The binder covered a patch on ribosome-binding factor A, from an Actinomycetota bacterium, where helices met a strand and nearby loops. Leucine and methionine side chains lay there among polar and charged groups. The binder was a nanobody of 116 residues.

Target sequence: MSVPRQRQRRANEAIREVVGGALLTELSDPRLQMVTVTAVEASPDLGRAKVYWTVLDPGKAEAAASGLEAARGVLQGKVGRALRSRNTPHLVFVRDVLQDRARRLTALIDEVAPADEPPAGGDA

Starting nanobody: EVQLVESGGGQVETGGSLRLSCQASGSIHKIFMFAWFRQRPGKEREFVATINLKIPFATYGSSVKGRFTISRDNAKSTVYLQMNSLKPEDTAVYYCYAQMLFPNSWGQGTQVTVSS

Predicted complex (target, then binder):
Amino acid sequence: MSVPRQRQRRANEAIREVVGGALLTELSDPRLQMVTVTAVEASPDLGRAKVYWTVLDPGKAEAAASGLEAARGVLQGKVGRALRSRNTPHLVFVRDVLQDRARRLTALIDEVAPADEPPAGGDA
Amino acid sequence: EVQLVESGGGQVETGGSLRLSCQASGSIHKIFMFAWFRQRPGKEREFVATINLKIPFATYGSSVKGRFTISRDNAKSTVYLQMNSLKPEDTAVYYCYAQMLFPNSWGQGTQVTVSS
Repeated sequence: MSVPRQRQRRANEAIREVVGGALLTELSDPRLQMVTVTAVEASPDLGRAKVYWTVLDPGKAEAAASGLEAARGVLQGKVGRALRSRNTPHLVFVRDVLQDRARRLTALIDEVAPADEPPAGGDA
Repeated sequence: EVQLVESGGGQVETGGSLRLSCQASGSIHKIFMFAWFRQRPGKEREFVATINLKIPFATYGSSVKGRFTISRDNAKSTVYLQMNSLKPEDTAVYYCYAQMLFPNSWGQGTQVTVSS
């Protein structure tokens, strides 16, 4: 296992915990109260991190996107403190492909992580 | 790992009331919020209500606001959905959901049937 991959994995977990936790417990913006983080993908140099998100009520997705953009600075500050990095990763919020992921989550029986998810087969 | 068990479903006449319960077990300290969803016949699963365990926040889907109330016990291991003024369109399988950082957890569902 290479050191860069291990560093990225640790960063992904830290960013997920900080951003996901803040969205669930610390930020009071009504637009964000139903937002959850589904995955984080930090770049190899940790200069950027994609934060994948979804909403519990799909009808609130546009408001949630606006709320995330408004909260970017606060969230990046929390991430920077948690990583104790000289440079804070720039967060890029990417809406999870909600219909495909929602179908997977409601159809999954034993899956506890999204890794190795096979291509959706036979779904119309 | 968190397991959720719903109870309190059943049959009720239009205008009646039911109280659903969801008992959480396992790593319950990792739960940040609970939610209820439902799946009506022939429809996709839809949001009903959510309650945050860390801040004073609860909200409802538009079709149930004013009729349903989500609440929890002091130990934060059981969440309730009080359903009043029930209508036939509330007939559905109701699912409890626990939001954690990862992974999230779903209950098996409990049937609610509202007869005319």

Every structure and every effect on binding described here came from computation, and none was measured. Positions are numbered sequentially along each chain, not by an antibody scheme. Substitutions were always in the binder, and each trial was built on and compared with the current lead, the best design up to that point.

The first trial changed F to I at position 32, in CDR1, where the phenylalanine had rested against target L24 and T25. The variant was a keeper, predicted to bind better, and became the current lead. Isoleucine touched the same residues, so the contacts alone did not explain the gain. A compact, branched side chain may have fitted this helix surface more easily than a ring.

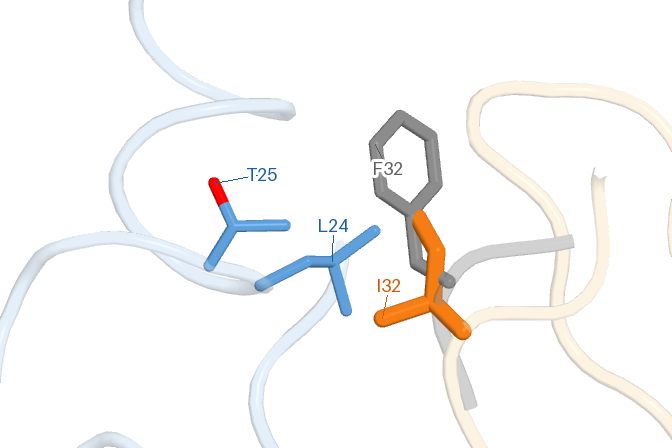
F to I at position 32, with the old side chain in gray, the new one in orange, and target L24 and T25 in blue. Throughout, dashed lines are the polar contacts of just the one model drawn; a bond that most other predictions lack is treated as absent in the text.

The second trial changed Q to E at position 99, in CDR3, where the glutamine lay against target T36. With this substitution the modelled complex was tighter, and E99 was carried forward. The binder shifted, and the glutamate touched target L24 as well as T36, while binder M33 met target L24 and binder L101 met target G21. Glutamate is nearly the same shape as glutamine, so the benefit probably came from its charge or the adjusted seating.

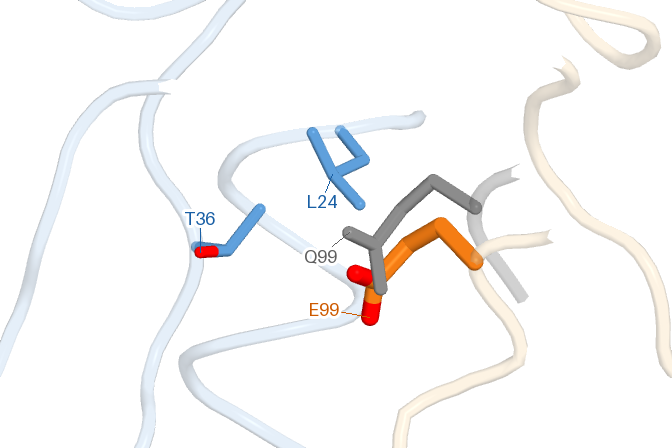
Q to E at position 99, with target L24 and T36.

The third trial combined I to V at position 32 with F to R at position 57, in CDR2. The isoleucine had touched target L24, and the phenylalanine target Q33 and M34. What the pair did was sharply reduce predicted binding, and it was discarded. In a shifted pose, valine reached target L24 and T25, while arginine kept Q33 but lost M34. Trading a flat, nonpolar ring for a flexible, charged chain was a plausible cause, though the two substitutions could not be judged separately.

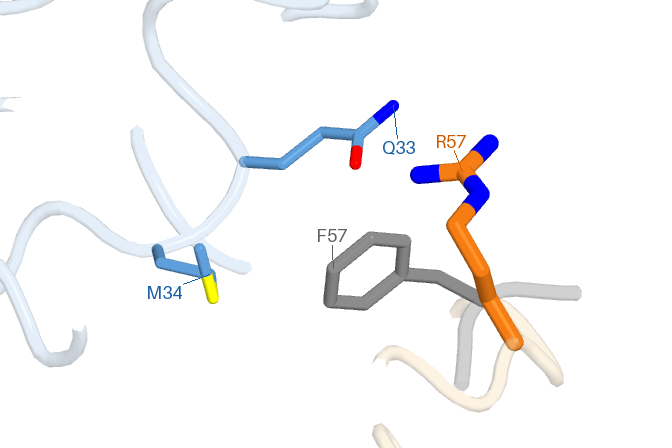
F to R at position 57, with target Q33 and M34.

The fourth trial changed I to K at position 32, beside target L24, and F to T at position 57, beside target Q33 and M34. Computed binding went far down, and the current lead stayed. The binder moved, with lysine lying against target L24 and T25 and threonine hydrogen bonding to Q33 but missing M34. The new bond apparently could not make up for the lost ring, the charge placed near a leucine, or both.

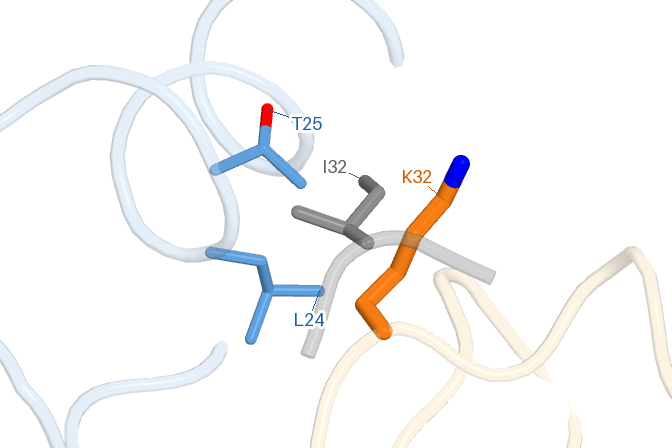
I to K at position 32, with target L24 and T25.

The fifth trial changed L to V at position 53 and I to L at position 55, both in CDR2. Binder L53 had no lasting contact with the target, whereas I55 touched target T25. This variant was dropped, as it was predicted to bind far worse. Valine stayed out of contact and leucine still met T25, leaving no obvious explanation. The pose did shift, so altered side-chain branching may have disturbed the loop.

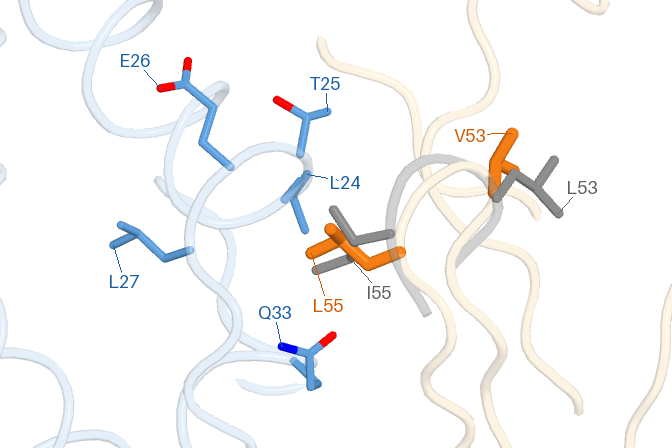
I to L at position 55 and L to V at position 53, with the old binder laid onto the new pose near target L24, T25, E26, L27 and Q33.

The sixth trial tested F to T at position 57 alone, replacing the ring that lay on target Q33 and M34. When threonine was introduced, the modelled complex was much weaker, so F57 stayed. The binder shifted, and the small side chain only grazed Q33. This substitution was thus enough for a large loss without any change at position 32, probably because threonine covered much less surface.

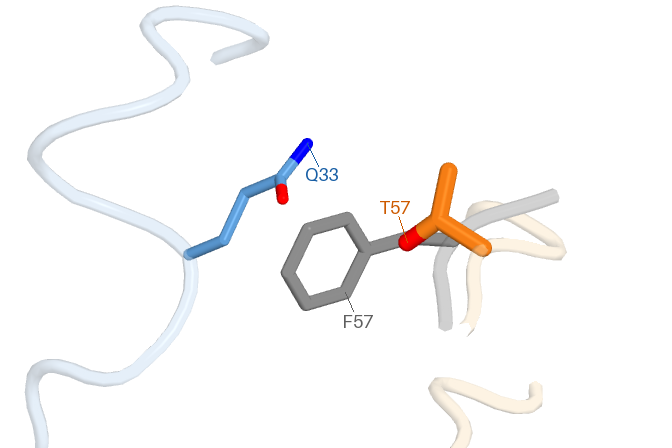
F to T at position 57, with the old binder laid onto the new pose near target Q33.

The seventh trial paired M to F at position 33, in CDR1, with F to Q at position 57. The methionine had touched target L24, and the original phenylalanine target Q33 and M34. The effect was a steep fall in predicted binding, and neither substitution was kept. No reliable arrangement of the complex emerged, so there were no new contacts to read. Crowding at position 33 and loss of the ring at 57 were both possible causes.

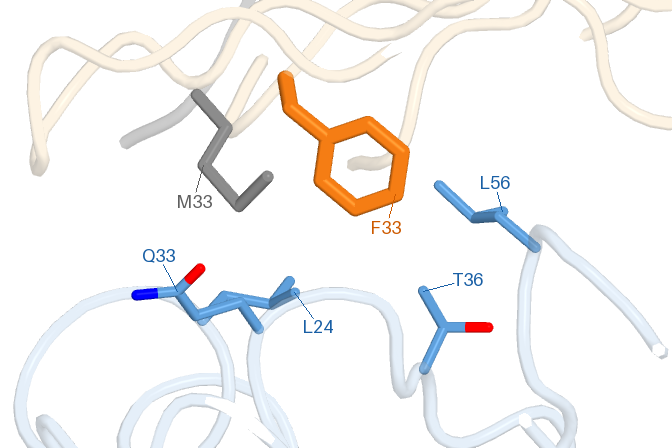
M to F at position 33, with target L24, Q33, T36 and L56.

The eighth trial changed F to L at position 57 and F to Y at position 102, in CDR3. The former ring had covered target Q33 and M34, and the latter leaned on target R16. Expected binding went down a long way, and the pair was set aside. The binder's placement was again uncertain, so neither substitution could be singled out, although both would usually count as conservative.

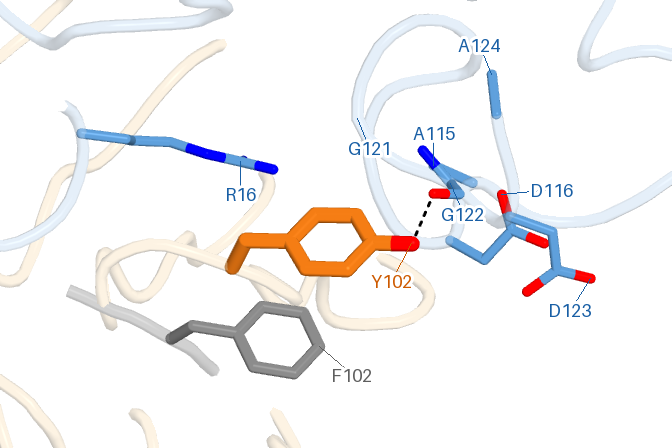
F to Y at position 102, with target R16 and tail residues including A115 and D116.

The ninth trial changed T to M at position 59, a CDR2 residue touching target M34. The variant was predicted to bind worse and was dropped. Methionine still met M34 and found no new partner, while the pose shifted. A longer, more flexible chain may have cost more to hold in place without offering anything in return.

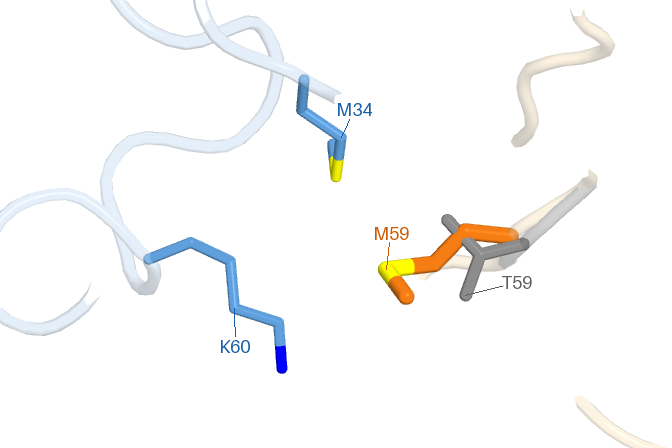
T to M at position 59, with the old binder laid onto the new pose near target M34 and K60.

The tenth trial changed M to R at position 33, where methionine lay against target L24. With arginine in place, the computed complex was tighter, and this became the current lead. In an adjusted pose, R33 hydrogen bonded to the backbone of target Q33 and V35, bonded to target T36, and rested against target L56. Binder E99 also gained a hydrogen bond to T36 while leaving L24. Arginine carries hydrogen-bond donors at the end of a long chain, which probably let it reach backbone oxygens that methionine could not satisfy.

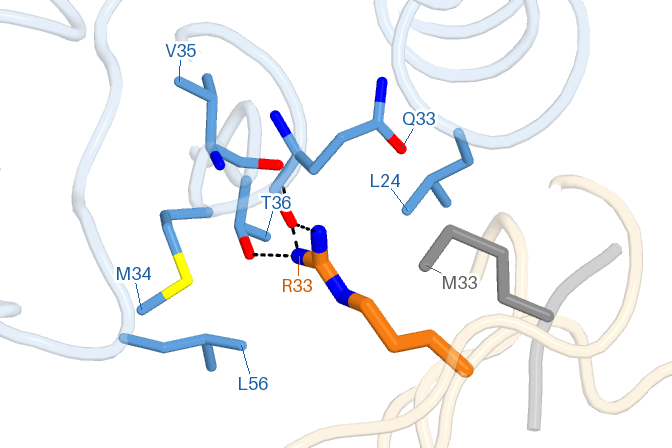
M to R at position 33, with target L24, Q33, M34, V35, T36 and L56.

The eleventh trial combined N to K at position 52, in CDR2, with P to G at position 103, in CDR3. The asparagine had hydrogen bonded to the backbone of target L24, while the proline had no consistent partner. Together they reduced predicted binding, and the current lead stood. Lysine bonded to target Q33 and the backbone of target L23 and lay against L24, while glycine just brushed target R16. Binder I32 lost target T25. The longer lysine may have unsettled the fit, but the pairing left that open.

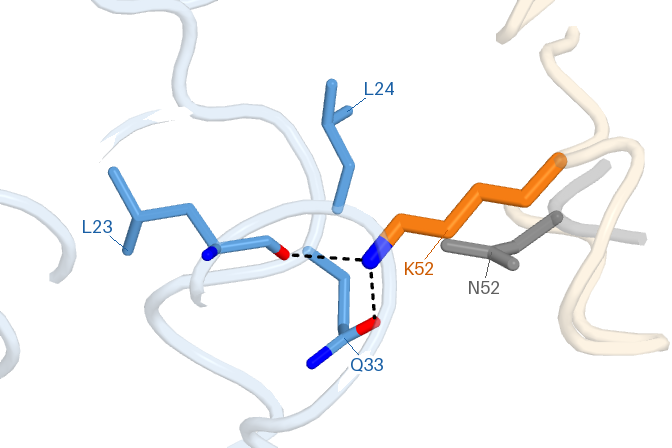
N to K at position 52, with target L23, L24 and Q33.

The twelfth trial made N to K at position 52 alone, replacing the amide bonded to the backbone of target L24. Predicted binding went down steeply, and N52 was retained. No trustworthy pose was obtained, but the outcome suggested that lysine had been the liability in the preceding pair.

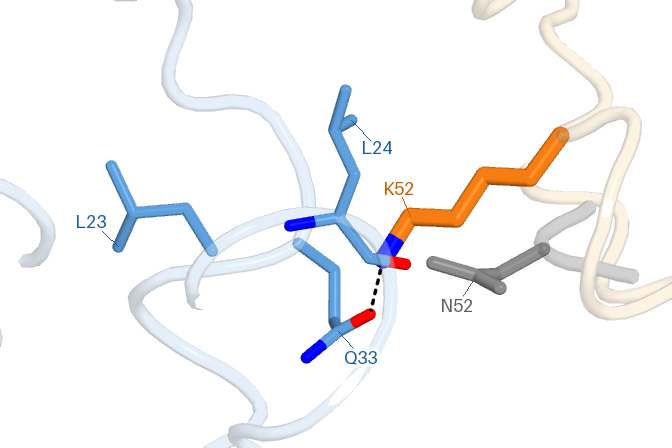
N to K at position 52 as a single substitution, with target L23, L24 and Q33.

The thirteenth trial changed K to R at position 30, in CDR1, and P to G at position 103. Neither original residue had stayed in contact with the target. This variant was a keeper, expected to bind better, and both substitutions entered the current lead. The new residues made no lasting contact either, but binder F102 now reached target E17, as it had in the other variant carrying G103. Glycine may have loosened CDR3 enough for the neighboring ring to settle, though a contribution from R30 could not be excluded.

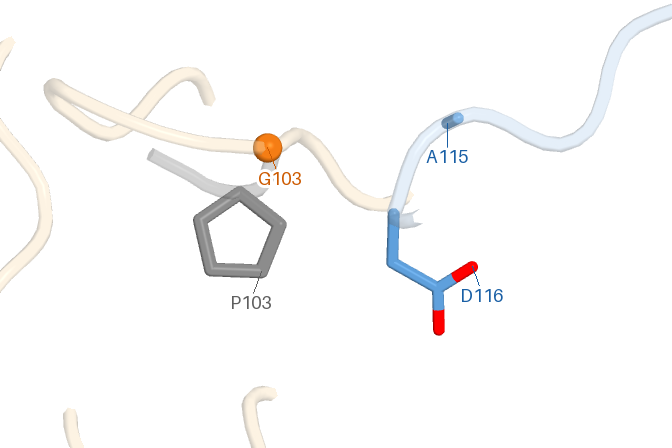
P to G at position 103, with target A115 and D116.

The fourteenth trial applied F to T at position 57 to the updated lead, in which the ring lay on target P30 and Q33. When it was introduced, the modelled complex was weaker, and it was rejected. Threonine scarcely reached Q33, and binder I55 left that residue for target E26 and L27. Once more, the broad face of the ring seemed hard to replace.

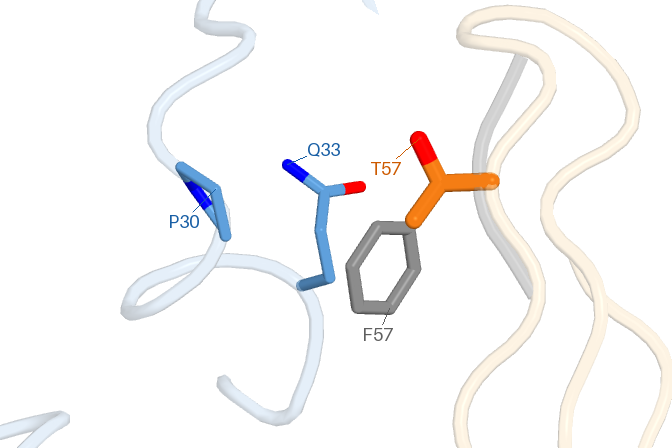
F to T at position 57, with target P30 and Q33.

The fifteenth trial changed I to L at position 32, which touched target L24 and T25. What this did, basically, was leave predicted binding as it was, so I32 remained. Leucine kept the same partners, while binder R33 gained target L24 and binder I55 lost target Q33. The site appeared to accept either aliphatic shape at this size.

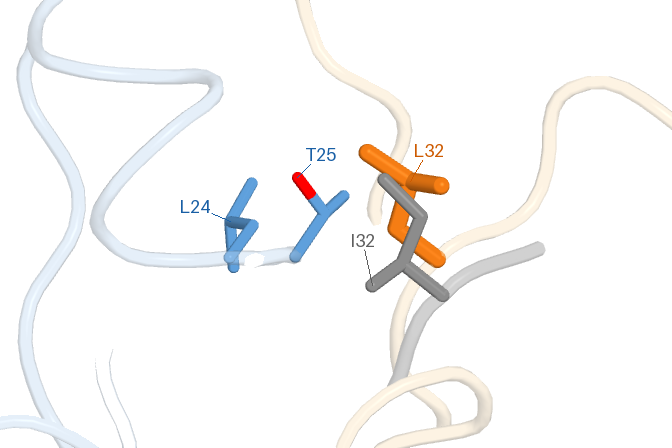
I to L at position 32, with target L24 and T25.

The sixteenth trial put N to K at position 52 into the lead carrying R30 and G103, where asparagine still bonded to the backbone of target L24. Computed binding fell sharply, and the substitution was discarded. Lysine bonded to target Q33 and the L23 backbone and touched L24, but binder I32 lost target T25, and binder I55 lost target S28 and Q33. Its new bonds probably came at the expense of the original one and of its neighbors' packing.

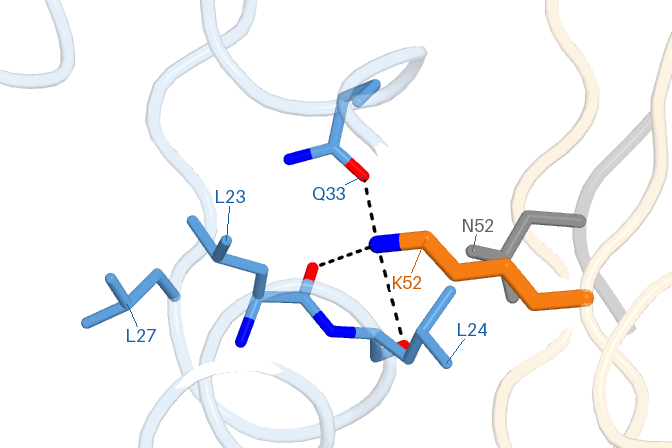
N to K at position 52, with target L23, L24, L27 and Q33.

The seventeenth trial changed L to F at position 101, in CDR3, where leucine sat against target E17 and G20. The variant was predicted to bind worse and was dropped. The ring met target G21 instead, binder I55 lost target Q33, and binder Y97 lost its hydrogen bond to target R103. Glycines leave a shallow surface on a helix, and the larger ring perhaps could not sit where leucine had.

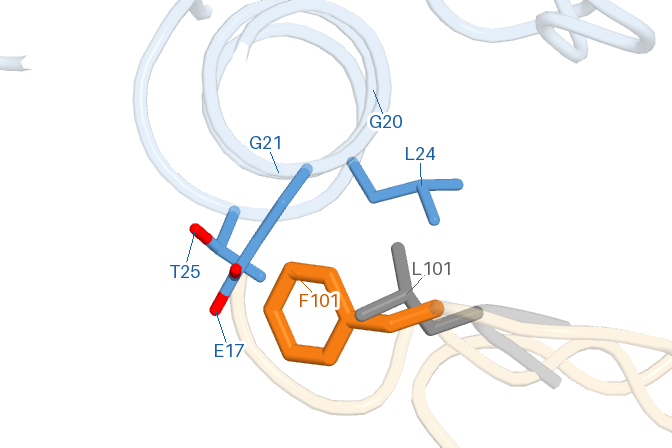
L to F at position 101, with target E17, G20, G21, L24 and T25.

The best design overall came from the thirteenth trial and was predicted to bind far better than the starting nanobody, with a confidently modelled interface. It carried K to R at position 30, F to I at position 32, M to R at position 33, Q to E at position 99 and P to G at position 103.

Final nanobody: EVQLVESGGGQVETGGSLRLSCQASGSIHRIIRFAWFRQRPGKEREFVATINLKIPFATYGSSVKGRFTISRDNAKSTVYLQMNSLKPEDTAVYYCYAEMLFGNSWGQGTQVTVSS

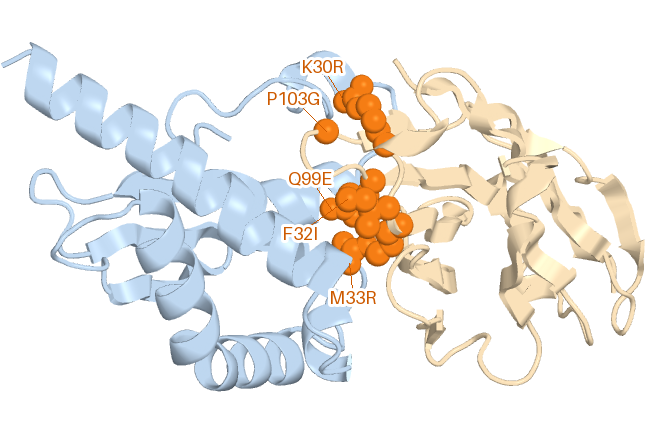
The whole final complex, with the target in pale blue, the binder in pale orange and the side chains that differ from the start as orange spheres.

Against this target, the predictions favored isoleucine or leucine at binder position 32, over target L24 and T25. They favored arginine at 33 to reach the backbone of target Q33 and V35, with glutamate at 99 joining it on target T36. Binder F37, F47 and T50 gathered around target L56, while binder E44 and R45 engaged target R104 and binder Y97 bonded to target R103, though none of these was varied. Binder R30 and G103 were favored as a pair, with F102 lying on target R16 and E17.

The predictions also favored keeping the short amide of binder N52 at the backbone of target L24, the ring of F57 over target P30 and Q33, and L101 against the target helix. They argued against lysine at 52, threonine at 57, methionine at 59, phenylalanine at 101 and the paired changes at 53 and 55, and every variant lacking F57 fared worse. New hydrogen bonds were most promising where the surrounding nonpolar packing largely survived.